The binder covers a mostly helical surface of a rubrerythrin diiron-binding domain-containing protein from Dehalococcoides. Tyrosines occupy the middle of this surface, with aliphatic and charged side chains around them.

Target sequence: MTEIIQLMADNETLIGQLYRLYAQRFPAEKAFFLSIASEEDNHHDWIINIARQAAEQNSPLKLKTFTTLAIKAYQNYMLQEMQPEKIKNLNLHQALSISLYIEKSLLEKHFLDVFKNGDPKLENITNSLVAATTEHAKRVQDKLSGITQRD

Starting minibinder, 80 residues: MTIEEKVAEARRLRAAGEFDRGLPLAKATFEEAKRAIERLIATRSDSPAAVTRGAHLVKLELDAFALIAIFKEGQRKRNQ

Structure prediction before any mutation:
């Protein structure tokens, strides 16, 4: 398994950890953040399974244009946002804006498309991961829009 | 002004409540950081300097994105 695959899987785990910190920080939205956080743990496992199945089927993954640079940069940013001082000083609008940006960046920078290699089984797993991330972005956007109009 | 300085100026405008001035600056800074990241990735370098600069640019991009949301929220509350 290549370094980039492990970094992508670790990235999903970090996203889930950040959402758990937001759940603790914003108790009125605890169920919202914990629901997404638990789904991010599944994304870690899906990425690892994609890599394992590609190796077992001798179907090499095609890592087209992406480098490890962007993944490492995103991980470093999330680690900074997880610092207690950062969490303590957030309001809910800021937390939802950060959450939305993270989910949209996974889609817009095509992080998840690097696993597509033409094998229908691997493509199905990858498409499920893309759909789940798209749904997360929509839930976060709806929540953000709701608090913006209420306030 | 560097991207870093623009983020710092946008933060100053946020603290001053200057939401109408801050929003265009934050938006422009976000797009500038995005383009800088794309150019850096296009070099295909994984050198330690490139990784360090990339991580910094991503942080600036996300900071600018968050400021856009803050300025929009400030404009909305002012108009209530």

The binder's helix 3 supplies most of the contacts, laying V58, E61, L62 and F65 across the target's Y74, Y77 and Y101. At one end, binder L40 and V51 meet target L69. All structures and binding effects here come from computation rather than experiment. Each candidate is made from, and compared with, the best design so far, called the reference.

## Candidate 1: R44G

R44G removes the side chain of an arginine in the loop between binder helices 2 and 3, which has no lasting contact with the target. Predicted affinity increases greatly, and this becomes the reference. The glycine makes no stable contact either, but the binder shifts: its D46 now meets target L69 and forms a salt bridge with K72, its A55 reaches target N76, and its V58 leaves target A73. Glycine's backbone freedom may let the loop settle more favorably.

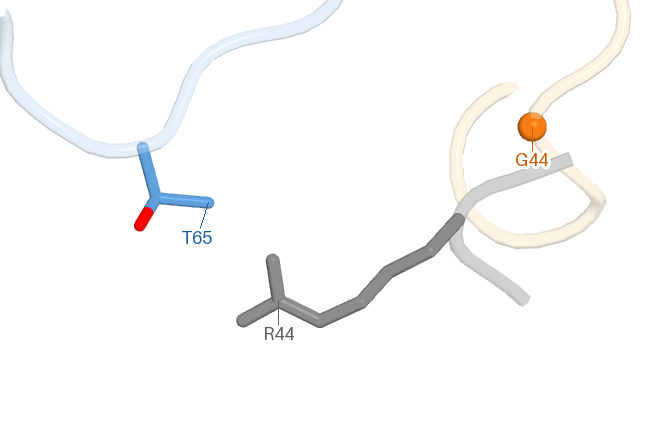
R44G near target T65, with the old side chain gray, the new residue orange and target residues blue. Throughout, dashed lines are the polar contacts of just the one model drawn; only those that persist from model to model count as bonds in the text.

## Candidate 2: K34Y

In helix 2, K34Y replaces a lysine that forms a salt bridge with target E108. The result is a much poorer predicted binder. The tyrosine lies against target K109 in a shifted pose, and binder F65 loses target K104. Giving up the charge pair probably contributes.

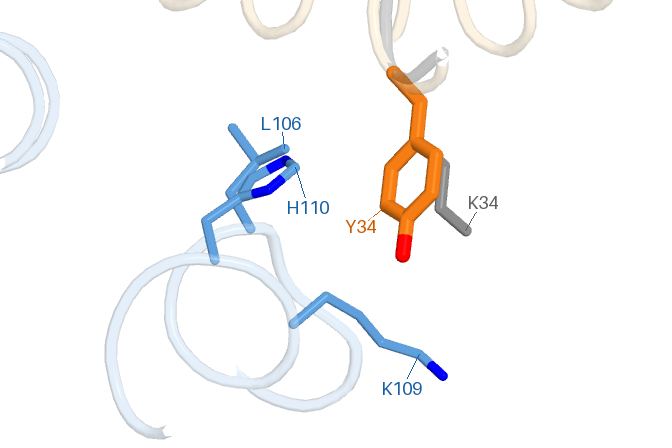
K34Y with target L106, K109 and H110, the old binder superposed on the new pose.

## Candidate 3: E61L

Binder E61, in helix 3, rests against target Y101, hydrogen-bonds to it and pairs with K109. With E61L, predicted affinity is far lower. The binder cannot be placed reliably, so there are no new contacts to read, but leucine can supply neither polar interaction.

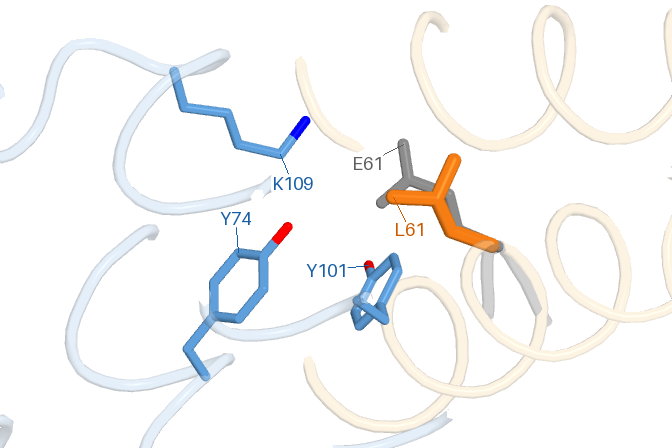
E61L overlaid on the reference pose, with target Y74, Y101 and K109.

## Candidate 4: E61I

E61I exchanges the same glutamate, the partner of target Y101 and K109, for a beta-branched side chain. Predicted affinity again decreases sharply, and the pose is uncertain. Two hydrophobic shapes faring alike suggests that the missing carboxylate is what matters.

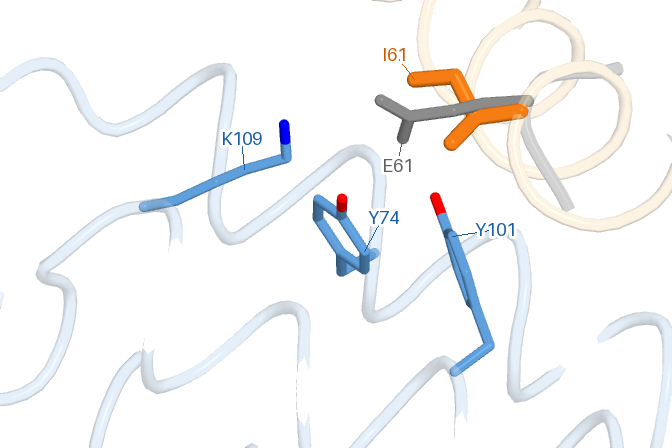
E61I overlaid on the reference pose, with target Y74, Y101 and K109.

## Candidate 5: A55L

A55L enlarges a helix 3 alanine that sits against target N76 and Y77. This candidate is a far poorer predicted binder, and no dependable pose emerges. The helices probably approach too closely here to admit a leucine.

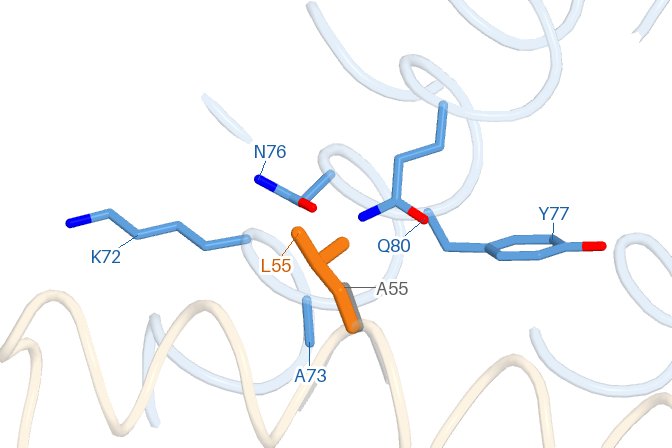
A55L placed on the reference pose, among target A73, N76, Y77 and Q80.

## Candidate 6: L40I

L40I moves the branch point of the helix 2 leucine that touches target L69. Predicted affinity decreases. The isoleucine has no persistent contact, and although binder I37 gains target K109, binder I41 loses target A70 and binder D46 loses its packing on target L69 and its bridge to K72. Leucine's shape seems to help seat this whole end.

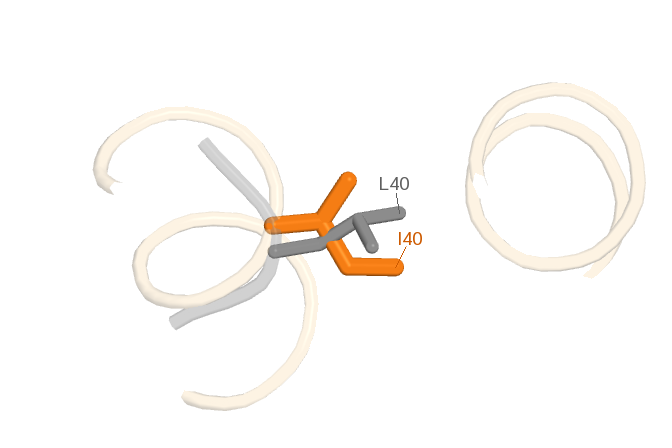
L40I, with the old binder superposed on the new pose and no target residue near enough to draw.

## Candidate 7: D46Q

D46Q neutralizes the loop aspartate, which hydrogen-bonds to target T68, touches L69 and pairs with K72, while lying near the target's like-charged E3. Predicted affinity is lower. Glutamine keeps only the T68 hydrogen bond, and binder A55 loses target N76. The salt bridge and packing apparently outweigh any repulsion from E3.

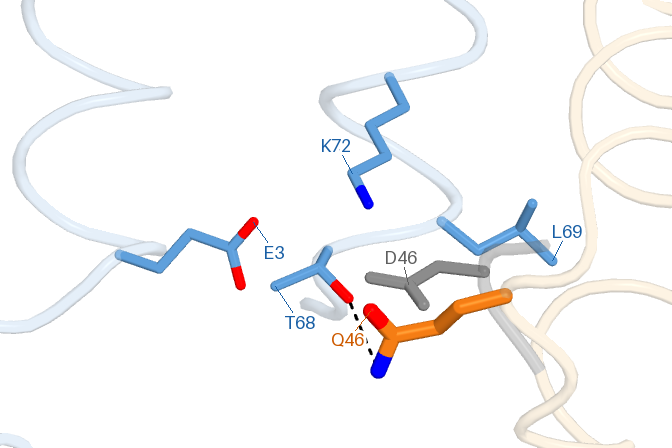
D46Q with target E3, T68, L69 and K72.

## Candidate 8: I70L

Farther along helix 3, I70L changes an isoleucine that has no consistent target partner. This is a better predicted binder and becomes the reference, now R44G+I70L. The leucine lies against target H93. Branching farther from the backbone probably helps it reach the ring, and leucine also suits a helix better.

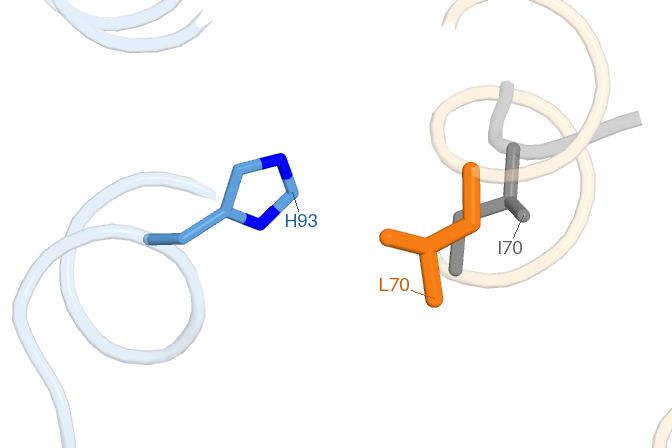
I70L beside target H93.

## Candidate 9: F65I

F65I removes the helix 3 aromatic ring that lies across target L100, Y101 and K104. A large decrease in predicted affinity follows, and the binder's placement becomes uncertain. Isoleucine is presumably too short to cover the same patch.

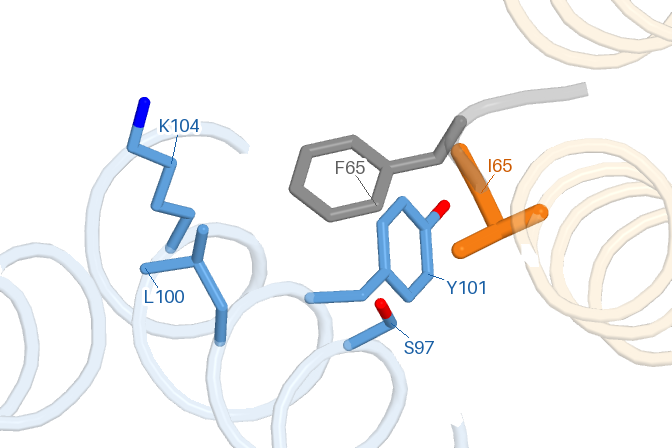
F65I with target S97, L100, Y101 and K104.

## Candidate 10: V51D

Early in helix 3, V51D puts a charge in place of a valine that touches target L69, K72 and N76. The candidate is a poorer predicted binder. It adopts a different pose, with the aspartate against target T65 and no salt bridge to K72. The original site likely prefers a nonpolar group, since burying a carboxylate costs its hydration.

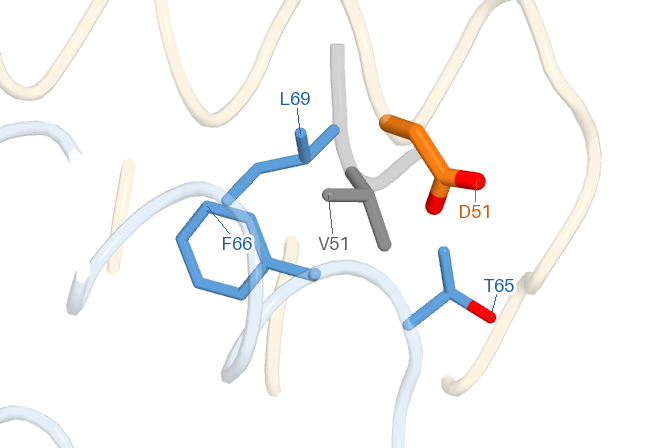
V51D with target T65, F66 and L69, the old binder superposed on the new pose.

## Candidate 11: A55E

A55E introduces a long acidic side chain at the helix 3 alanine, which in the current reference touches target N76. Predicted affinity is much lower. The glutamate keeps that contact and adds a hydrogen bond to target Q80, so the contacts alone do not explain the loss. Taken with A55L, it suggests that this position needs a small residue.

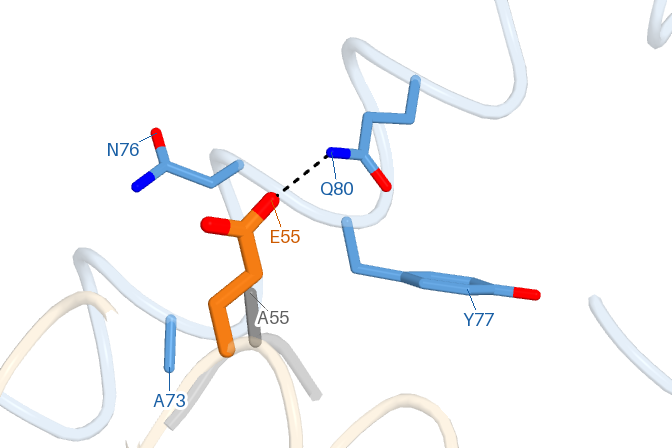
A55E among target A73, N76, Y77 and Q80.

## Candidate 12: F65Y

F65Y adds a hydroxyl to the binder ring that covers target L100, Y101 and K104. Predicted affinity decreases steeply. Tyrosine retains L100 and Y101 but loses K104. Since isoleucine also fares badly, the site seems to require both phenylalanine's broad ring and its nonpolar tip.

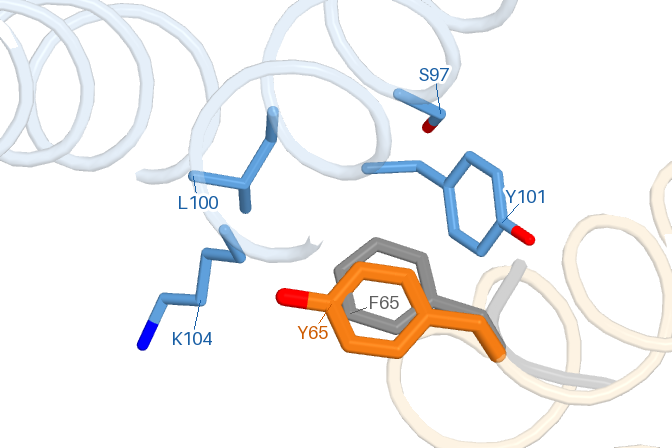
F65Y with target S97, L100, Y101 and K104.

## Candidate 13: L40V

L40V shortens the helix 2 leucine resting on target L69. It gives a much poorer predicted binder. Valine fails to hold that contact, and the changes spread: binder F65 trades target K104 for S97, while binder L70 and E73 lose their packing on target H93 and T148, respectively. As with isoleucine, a beta-branched residue appears unable to match leucine's reach.

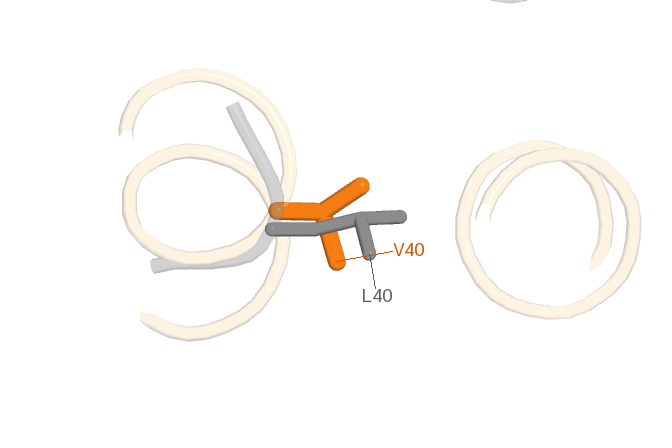
L40V, with the old binder superposed on the new pose and no target residue within drawing range.

## Candidate 14: I41L

I41L swaps in an isomer of the helix 2 isoleucine that contacts target L69 and A70. Predicted affinity is far lower. Leucine touches the same residues, while the distant binder F65 loses target K104. A subtle change in seating is possible, but the contacts do not account for so large an effect.

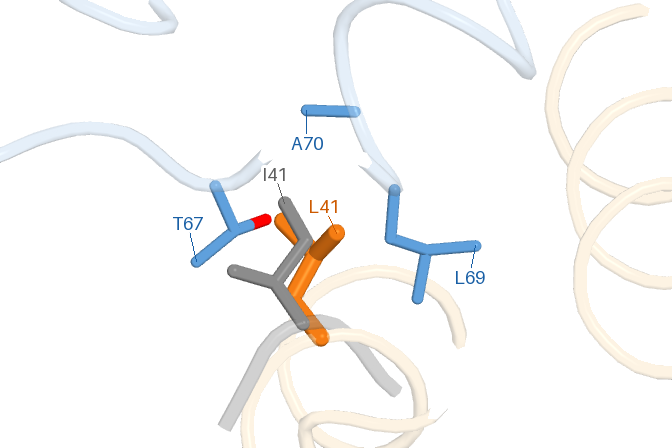
I41L with target T67, L69 and A70.

## Candidate 15: A69L

A69L enlarges an alanine in binder helix 3 that makes no sustained contact with the target. Predicted affinity is much higher, and the mutation joins R44G+I70L in the reference. The new leucine meets target S97, binder K34 regains its salt bridge with target E108, and binder A55 again touches target Y77. Leucine probably fills unused space and steadies the wider interface.

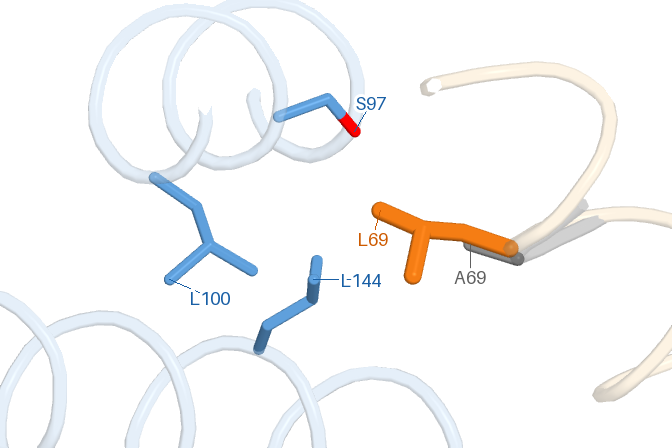
A69L with target S97, L100 and L144.

## Candidate 16: K59W

K59W puts an indole in place of the helix 3 lysine that lies along target Y77. This is a far poorer predicted binder, with no well-defined pose. A flexible lysine may fit beside the tyrosine where a bulky, rigid ring cannot.

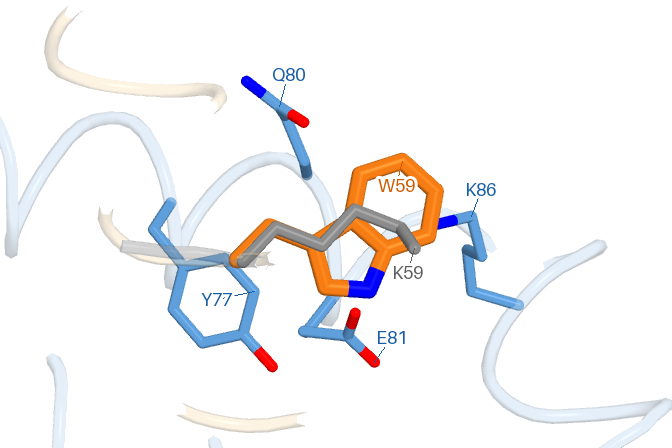
K59W overlaid on the reference pose, with target Y77, Q80, E81 and K86.

## What the predictions favor

The best design is candidate 15, R44G+A69L+I70L, with a confidently modelled interface and much higher predicted affinity than the start.

Its sequence: MTIEEKVAEARRLRAAGEFDRGLPLAKATFEEAKRAIERLIATGSDSPAAVTRGAHLVKLELDAFALILLFKEGQRKRNQ

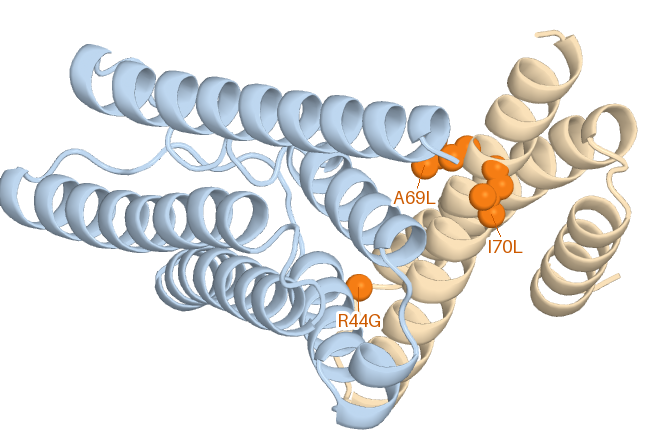
The final complex, with the target pale blue, the binder pale orange and R44G+A69L+I70L as orange spheres.

The predictions favor a helix laid across the target's tyrosines. Binder V58 and L62, neither varied here, provide nonpolar packing, while E61 hydrogen-bonds to target Y74 and Y101 in the final model. Binder position 65 prefers phenylalanine against target L100, Y101 and K104, and leucines at binder 69 and 70 extend the interface to target S97 and H93.

Around target L69, the favored binder residues are leucine at 40, isoleucine at 41 and valine at 51, with glycine at 44 in the loop and aspartate at 46 to pair with target K72. Binder lysine 34 supplies another charge pair, with target E108.

The models argue against enlarging binder A55, placing tryptophan at 59 or aspartate at 51, and removing the charges at 34, 46 or 61. Even conservative swaps at 40, 41 and 65 lower predicted affinity. Every predicted gain in this series comes from a position that previously had no stable contact with the target.